# A minibinder against an ABM domain-containing protein

The binder covers a patch of strands and loops, bordered by helical residues, on an ABM domain-containing protein from Actinomycetota. This surface mixes hydrophobic side chains, glycines and some charged groups. All structures and outcomes here come from computation, and none has been tested experimentally.

Target sequence: MAFATLMQDPGADMAEAKDLAERKYGEQGSSRTGVSIALTGQGAGAITVTSMWDSTDDCFAGRAAIFGDTEVQAYIAANNQVGVQFGLSRVRNEVGNCEGAYAVAAVATATDHSDEAVAEVSQHIERIFLSQGINGARMVQMIAAGENTGSYVNLFYCDSVDSYFAASQAAWADSGFTSASQRIGASIVDRLISRML

Starting binder, 86 residues: SAQAQRVRELRIRIKYYMRLLESPEELTDFEIKVMAEAYINAQDALRELEEETGEDTSELRRRIEERFWSIAREGGYEERARELVR

Here is the predicted structure of the unmutated complex.
Amino acid sequence: MAFATLMQDPGADMAEAKDLAERKYGEQGSSRTGVSIALTGQGAGAITVTSMWDSTDDCFAGRAAIFGDTEVQAYIAANNQVGVQFGLSRVRNEVGNCEGAYAVAAVATATDHSDEAVAEVSQHIERIFLSQGINGARMVQMIAAGENTGSYVNLFYCDSVDSYFAASQAAWADSGFTSASQRIGASIVDRLISRML
Amino acid sequence: SAQAQRVRELRIRIKYYMRLLESPEELTDFEIKVMAEAYINAQDALRELEEETGEDTSELRRRIEERFWSIAREGGYEERARELVR
């Protein structure tokens, strides 16, 4: 399953951006479409569309059809879109319900990429983060990012950013989570917070 | 030119900060900090734009100030906002 992100210059009407993305991505076969506004980082204020596809071929076919759509083209032109950035990842695991008011993206590198390592870390994420009130987490691994290929993004879906920070603190105080993280060579390199629209 | 590129980058950043300030309907403690940073950065970027181009940004700066204090008051964060932006 492929996970794609498209960062784009926000339109004048964020509700319109959400409605258009959900309709057009859904029509082309995205199984889950999300729209968010970045709250932190250099791209703060930008809108990102996330989508999930059965395959990378389906993702690229859908992208071509969406950007060829006249309603989408009209929206892009009306909003003078700038700063478009596309990212493609493989979904490695999901726990809980990946919906909420916020998504916190924890970007990490790791040296062990095995399914066993992913399953072990995901079990600790589920045990700790969901018990602390986090709705769900999606682990994706970047496929086409140049030097960043193979890096991970853990997307934590929550209704309170304070709850995320409390859960993160609990995880890094937990010997099971820290041992598993050390064993796989995990290193957090960035953290970005977005509001889901 | 280098100036034209700087001006273009400033206009993009101002647009992003304005989108942030227009995005909340109800604030949280986390979001008032985000909004205060956006407010400060927008004012700084508008001042820099005025320095680079001679353009009068006073109306836009007033609109952004009104928006920021409006959302801070409606969310019950006015005291916190004063501390954040001094």

The binder's first helix lies against target Asp9 to Gly11, Ile37, Leu39 and Ala44 to Ala46. Its second helix reaches target Leu39, Tyr102, Val161, Ile193 and Arg195. Every mutation is in the binder, and each mutant is built from and compared with the working design, the best one so far.

## 1. R19E, F30V and M35K

This mutant ranks far worse and is set aside. It has no reliably placed complex, so only the original contacts can be read. Binder Arg19 rests on target Pro10 and hydrogen-bonds to the Gly11 backbone, binder Phe30 covers target Leu39, Val161 and Ile193, and binder Met35 just grazes the target. Reversing the charge at 19 or shrinking the hydrophobic group at 30 could each be costly.

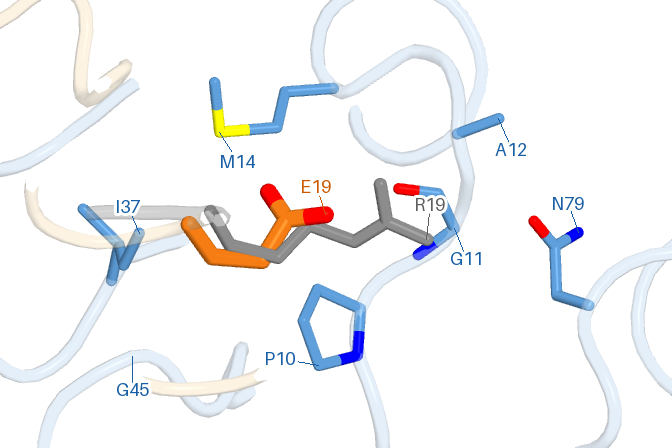
R19E overlaid on the starting pose, with the old side chain gray, the new one orange and target residues, including Pro10, Gly11 and Gly45, blue. The close-ups each come from a single predicted structure, whose polar contacts are dashed; the text counts only contacts that most of the models share.

## 2. I12L

Predicted affinity is essentially unchanged, and the working design keeps isoleucine. Binder Ile12 sits against target Val82, whereas leucine only brushes target Asp9. Elsewhere, binder Tyr16 gains target Gly43 and binder Phe30 gains target Tyr102. The Val82 contact appears dispensable, or else these gains offset it.

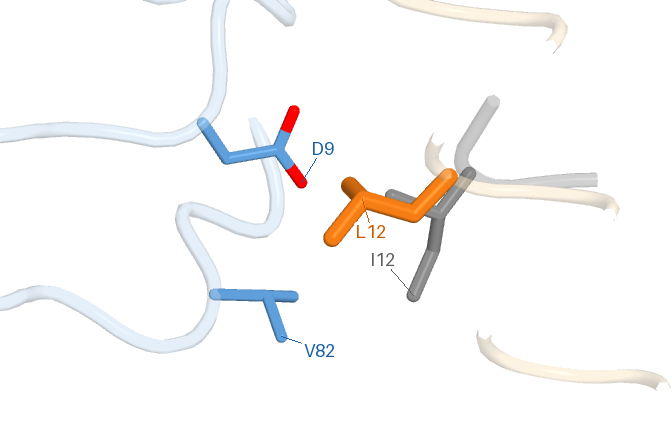
I12L with target Asp9 and Val82.

## 3. K15L

The mutant ranks better and becomes the working design. In the first helix, binder Lys15 forms a salt bridge with target Asp9; leucine instead rests on target Pro10, whose nonpolar ring plausibly suits it. Binder Arg19 now pairs with Asp9, perhaps making the lysine unnecessary, and adds a hydrogen bond to the target Gly45 backbone. Binder Glu22 replaces Ser23 against target Met14, and the serine loses its hydrogen bond to target Arg195.

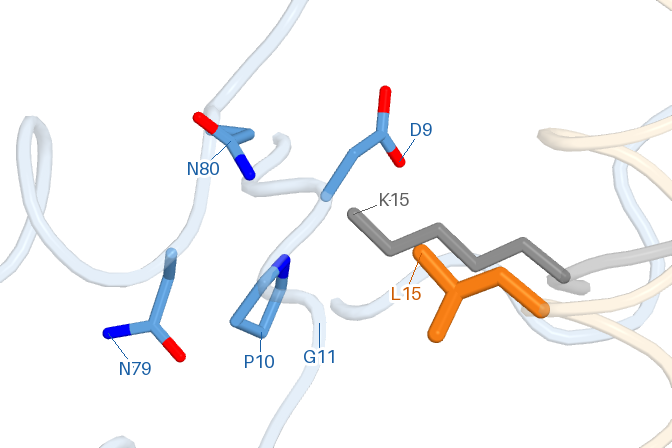
K15L with target Asp9, Pro10 and Gly11.

## 4. R19D, L20F and V34A

Predicted affinity is far lower, and the mutations are dropped. No dependable binding position emerges. Aspartate at 19 is short and shares the charge of target Asp9, the arginine's partner. Phenylalanine may crowd the site where binder Leu20 meets target Ile37, Leu39, Ala44 and Gly45, while alanine at 34 offers less surface to Leu39. Their separate effects are unknown.

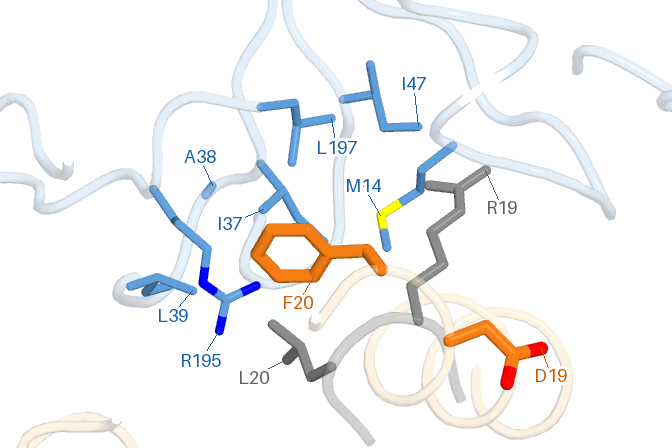
R19D and L20F overlaid on the working design's pose, with target Ile37, Leu39, Ile47 and Arg195.

## 5. R11L, R19S and R63E

Together these rank far worse, leaving the binder's placement uncertain and the working design as it was. Binder Arg11 and Arg63 have no lasting target contact. Binder Arg19, by contrast, bonds to target Asp9 and the backbone of Pro10 and Gly45, and lies along Ile37 and Ile47. Serine lacks both that reach and that charge, making R19S the likeliest cause, though it is not tested alone.

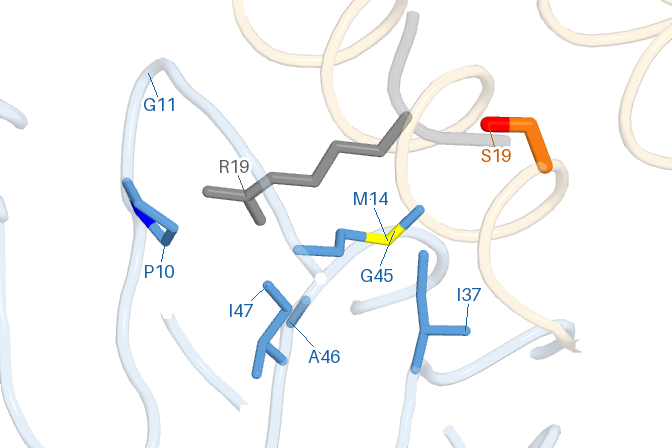
R19S overlaid on the working design's pose, with target Pro10, Ile37, Gly45 and Ile47.

## 6. L15S

With serine, predicted affinity is much lower, so leucine stays. Binder Leu15 touches target Pro10, but the small, polar serine holds no consistent contact. Binder Ser23 regains target Met14 and Arg195 while binder Glu22 loses Met14. Position 15 seems to need enough nonpolar bulk to reach the target, and serine may also weaken the helix.

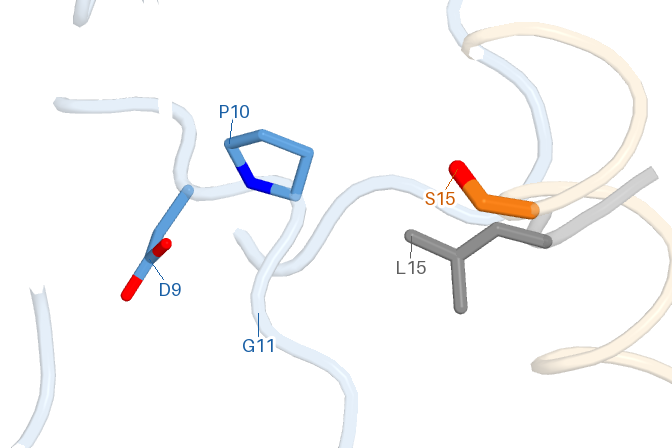
L15S with target Asp9, Pro10 and Gly11.

## 7. L20R

This single mutation ranks far worse and is discarded. Binder Leu20, on the first helix, nestles among target Ile37, Leu39, Ala44 and Gly45; with arginine, the complex cannot be modelled with confidence. A long, charged side chain probably fits poorly among these nonpolar neighbours.

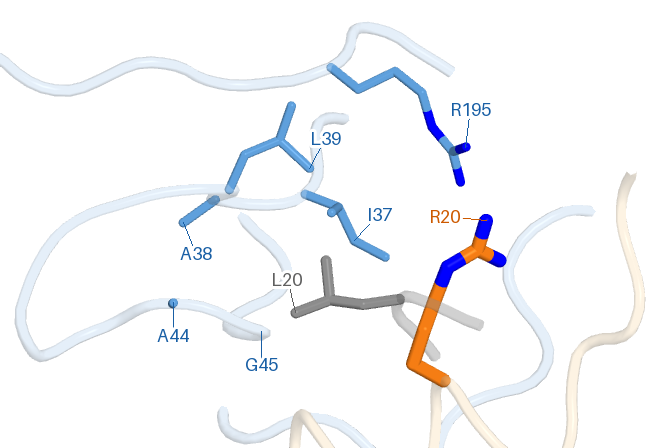
L20R with target Ile37, Leu39, Ala44, Gly45 and Arg195.

## 8. Y16H, E22W and T28L

The working design stays, because this mutant's predicted affinity is far lower. Binder Tyr16 hydrogen-bonds to target Asp9 and lies over Ala44, Gly45 and Ala46, which the shorter histidine may not manage. In the binder's loop, Glu22 touches target Met14 and Thr28 skims target Tyr102. With three mutations and no trustworthy pose, the cause remains open.

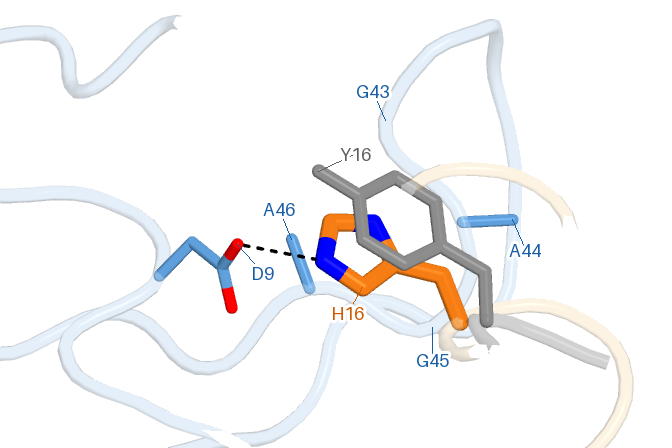
Y16H with target Asp9 and Gly43 to Ala46.

## 9. Y16R

Arginine ranks better and is carried forward. It turns the tyrosine's hydrogen bond with target Asp9 into a salt bridge and still lies across Gly45 and Ala46, though no longer Ala44. Binder Leu15 also gains target Ala12. A long, positive side chain plausibly suits a spot where small residues adjoin an acidic one.

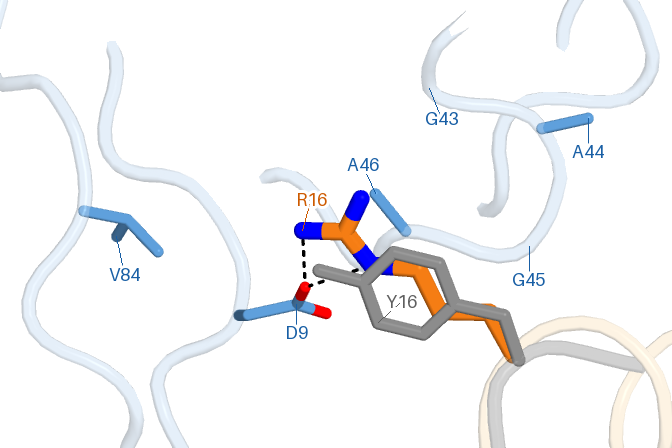
Y16R with target Asp9, Ala44, Gly45 and Ala46.

## 10. S23P, A42L and Y77F

Predicted affinity is higher, and all three mutations enter the working design. None of these positions, in the binder's loop, second helix and fourth helix respectively, holds a steady target contact before or after. Binder Leu20 even loses target Leu39. The contacts do not explain the gain; a stiffer loop or better internal packing is only a possibility.

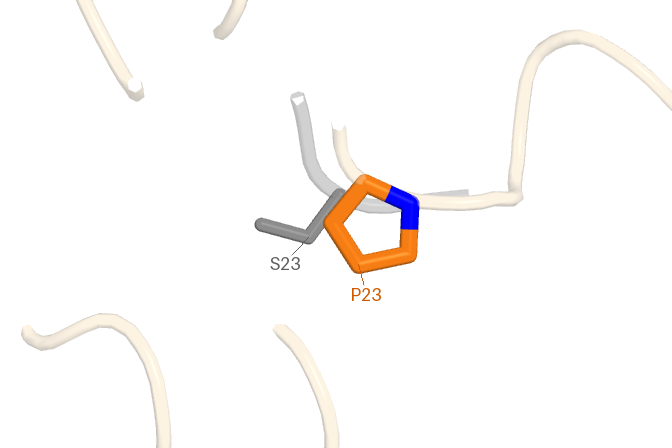
S23P, with no target residue near enough to draw.

## 11. I64V

The ranking hardly moves, and isoleucine is retained. Neither side chain at this third-helix position makes lasting contact with the target, so losing one methyl group here appears to matter little.

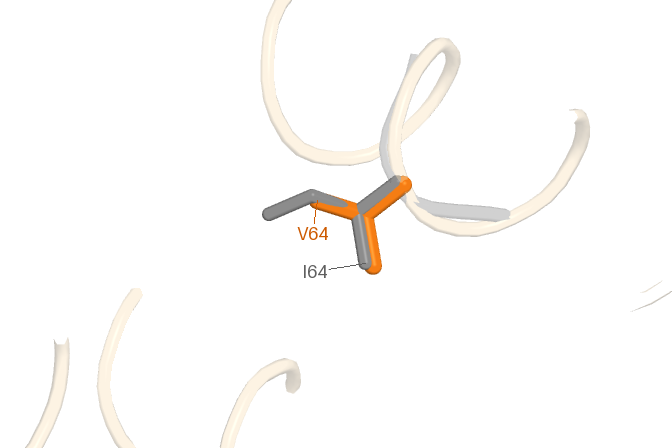
I64V, with no target residue within drawing range.

## 12. L15I, M18K and R19K

This combination ranks better and replaces the working design. Binder Ile15 keeps the leucine's contact with target Ala12 but gives up Val82, and position 18 stays clear of the target. Like the arginine, binder Lys19 hydrogen-bonds to the backbone of target Gly11 and Gly45 and lies on Ile37 and Ile47; it trades Met14 for Ala12.

The salt bridges from binder positions 16 and 19 to target Asp9 both disappear, so they are apparently not essential. Lysine's amine and long nonpolar stem preserve much of the arginine's role, but no single mutation can be credited with the gain.

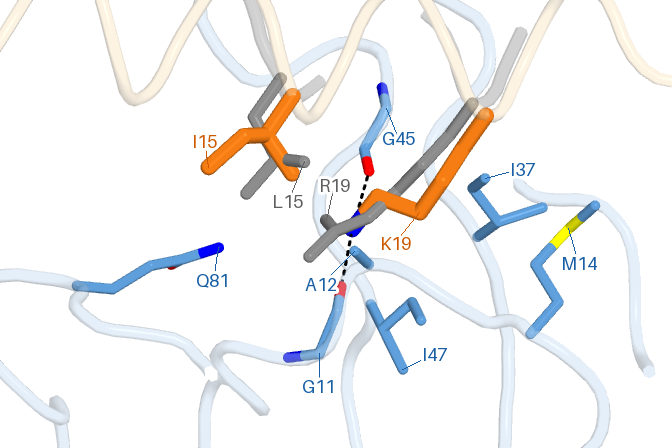
R19K and L15I with target Gly11, Ala12, Ile37, Gly45 and Ile47.

## 13. L20K

Lysine gives far lower predicted affinity and is not kept. Binder Leu20 fits against target Ile37, Ala44 and Gly45, whereas the mutant has no well-defined pose. As with arginine, the likely problem is a charge placed on a nonpolar surface.

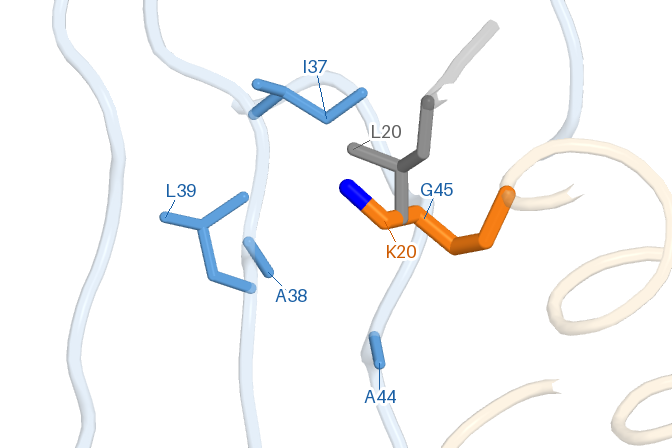
L20K with target Ile37, Leu39, Ala44 and Gly45.

## 14. T28F

The mutant ranks worse, so threonine remains. Binder Thr28, in the loop, only grazes target Tyr102. Phenylalanine settles against it, but binder Phe30 loses its own contact with that tyrosine. The two binder rings may be competing for one partner.

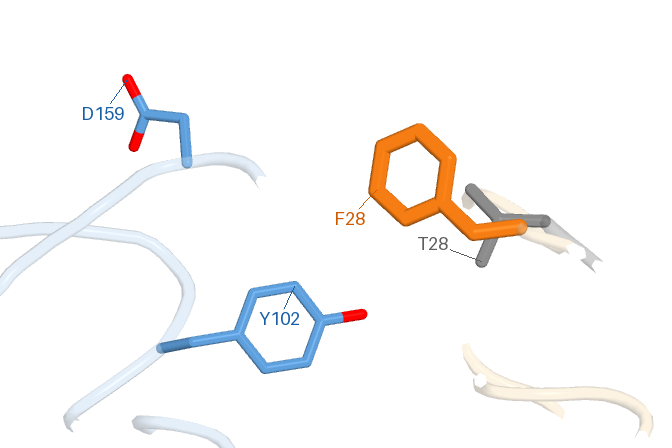
T28F with target Tyr102 and Asp159.

## 15. P24W

Predicted affinity is far lower, and proline is kept. Binder Pro24 rests on target Arg195; tryptophan touches both Arg195 and Leu39. Binder Lys19 gains target Met14, while binder Phe30 again loses target Tyr102. The added contacts do not help, perhaps because the bulky ring disturbs a loop that proline holds in shape.

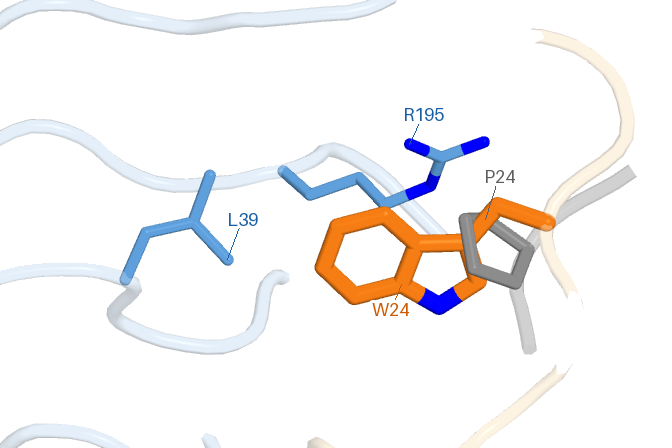
P24W with target Leu39 and Arg195.

## The final design

The best design overall is mutant 12, which carries K15I, Y16R, M18K, R19K, S23P, A42L and Y77F relative to the start. It ranks far better than the starting binder, and its interface is predicted with confidence.

Final sequence: SAQAQRVRELRIRIIRYKKLLEPPEELTDFEIKVMAEAYINLQDALRELEEETGEDTSELRRRIEERFWSIAREGGFEERARELVR

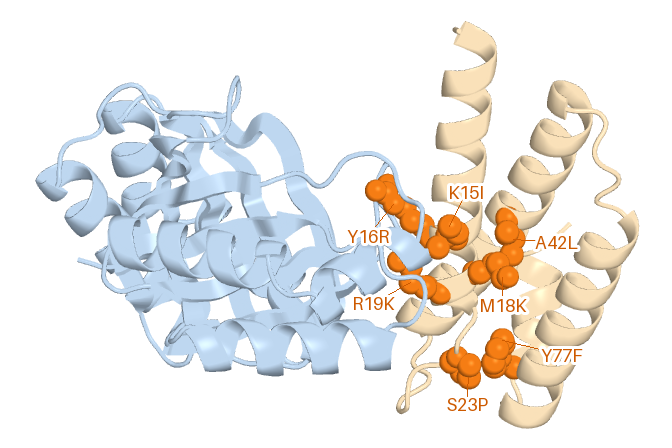
The whole final complex, with the target pale blue, the binder pale orange and side chains that differ from the start shown as orange spheres.

## What this target wants from a binder

On the binder's first helix, the predictions favor a sizeable aliphatic residue at 15, beside target Ala12, and arginine over tyrosine at 16, across target Gly45 and Ala46. At 19 they favor a long, positive side chain that reaches the backbone of target Gly11 and Gly45 while covering Ile37 and Ile47. At 20 they favor leucine, against target Ile37, Ala44 and Gly45.

In the loop, binder Glu22 touches target Met14 and binder Pro24 rests on target Arg195. On the second helix, binder Phe30 covers target Leu39, Tyr102, Val161 and Ile193, binder Val34 adds to the Leu39 contact, and binder Glu31 bonds to Tyr102 and Arg195. Keeping these three is supported mainly by their modelled contacts, since none is mutated alone.

The predictions argue against serine at 15, a positive charge at 20, tryptophan at 24 and phenylalanine at 28. Short or acidic residues at 19 also look unfavorable, though they appear only alongside other mutations.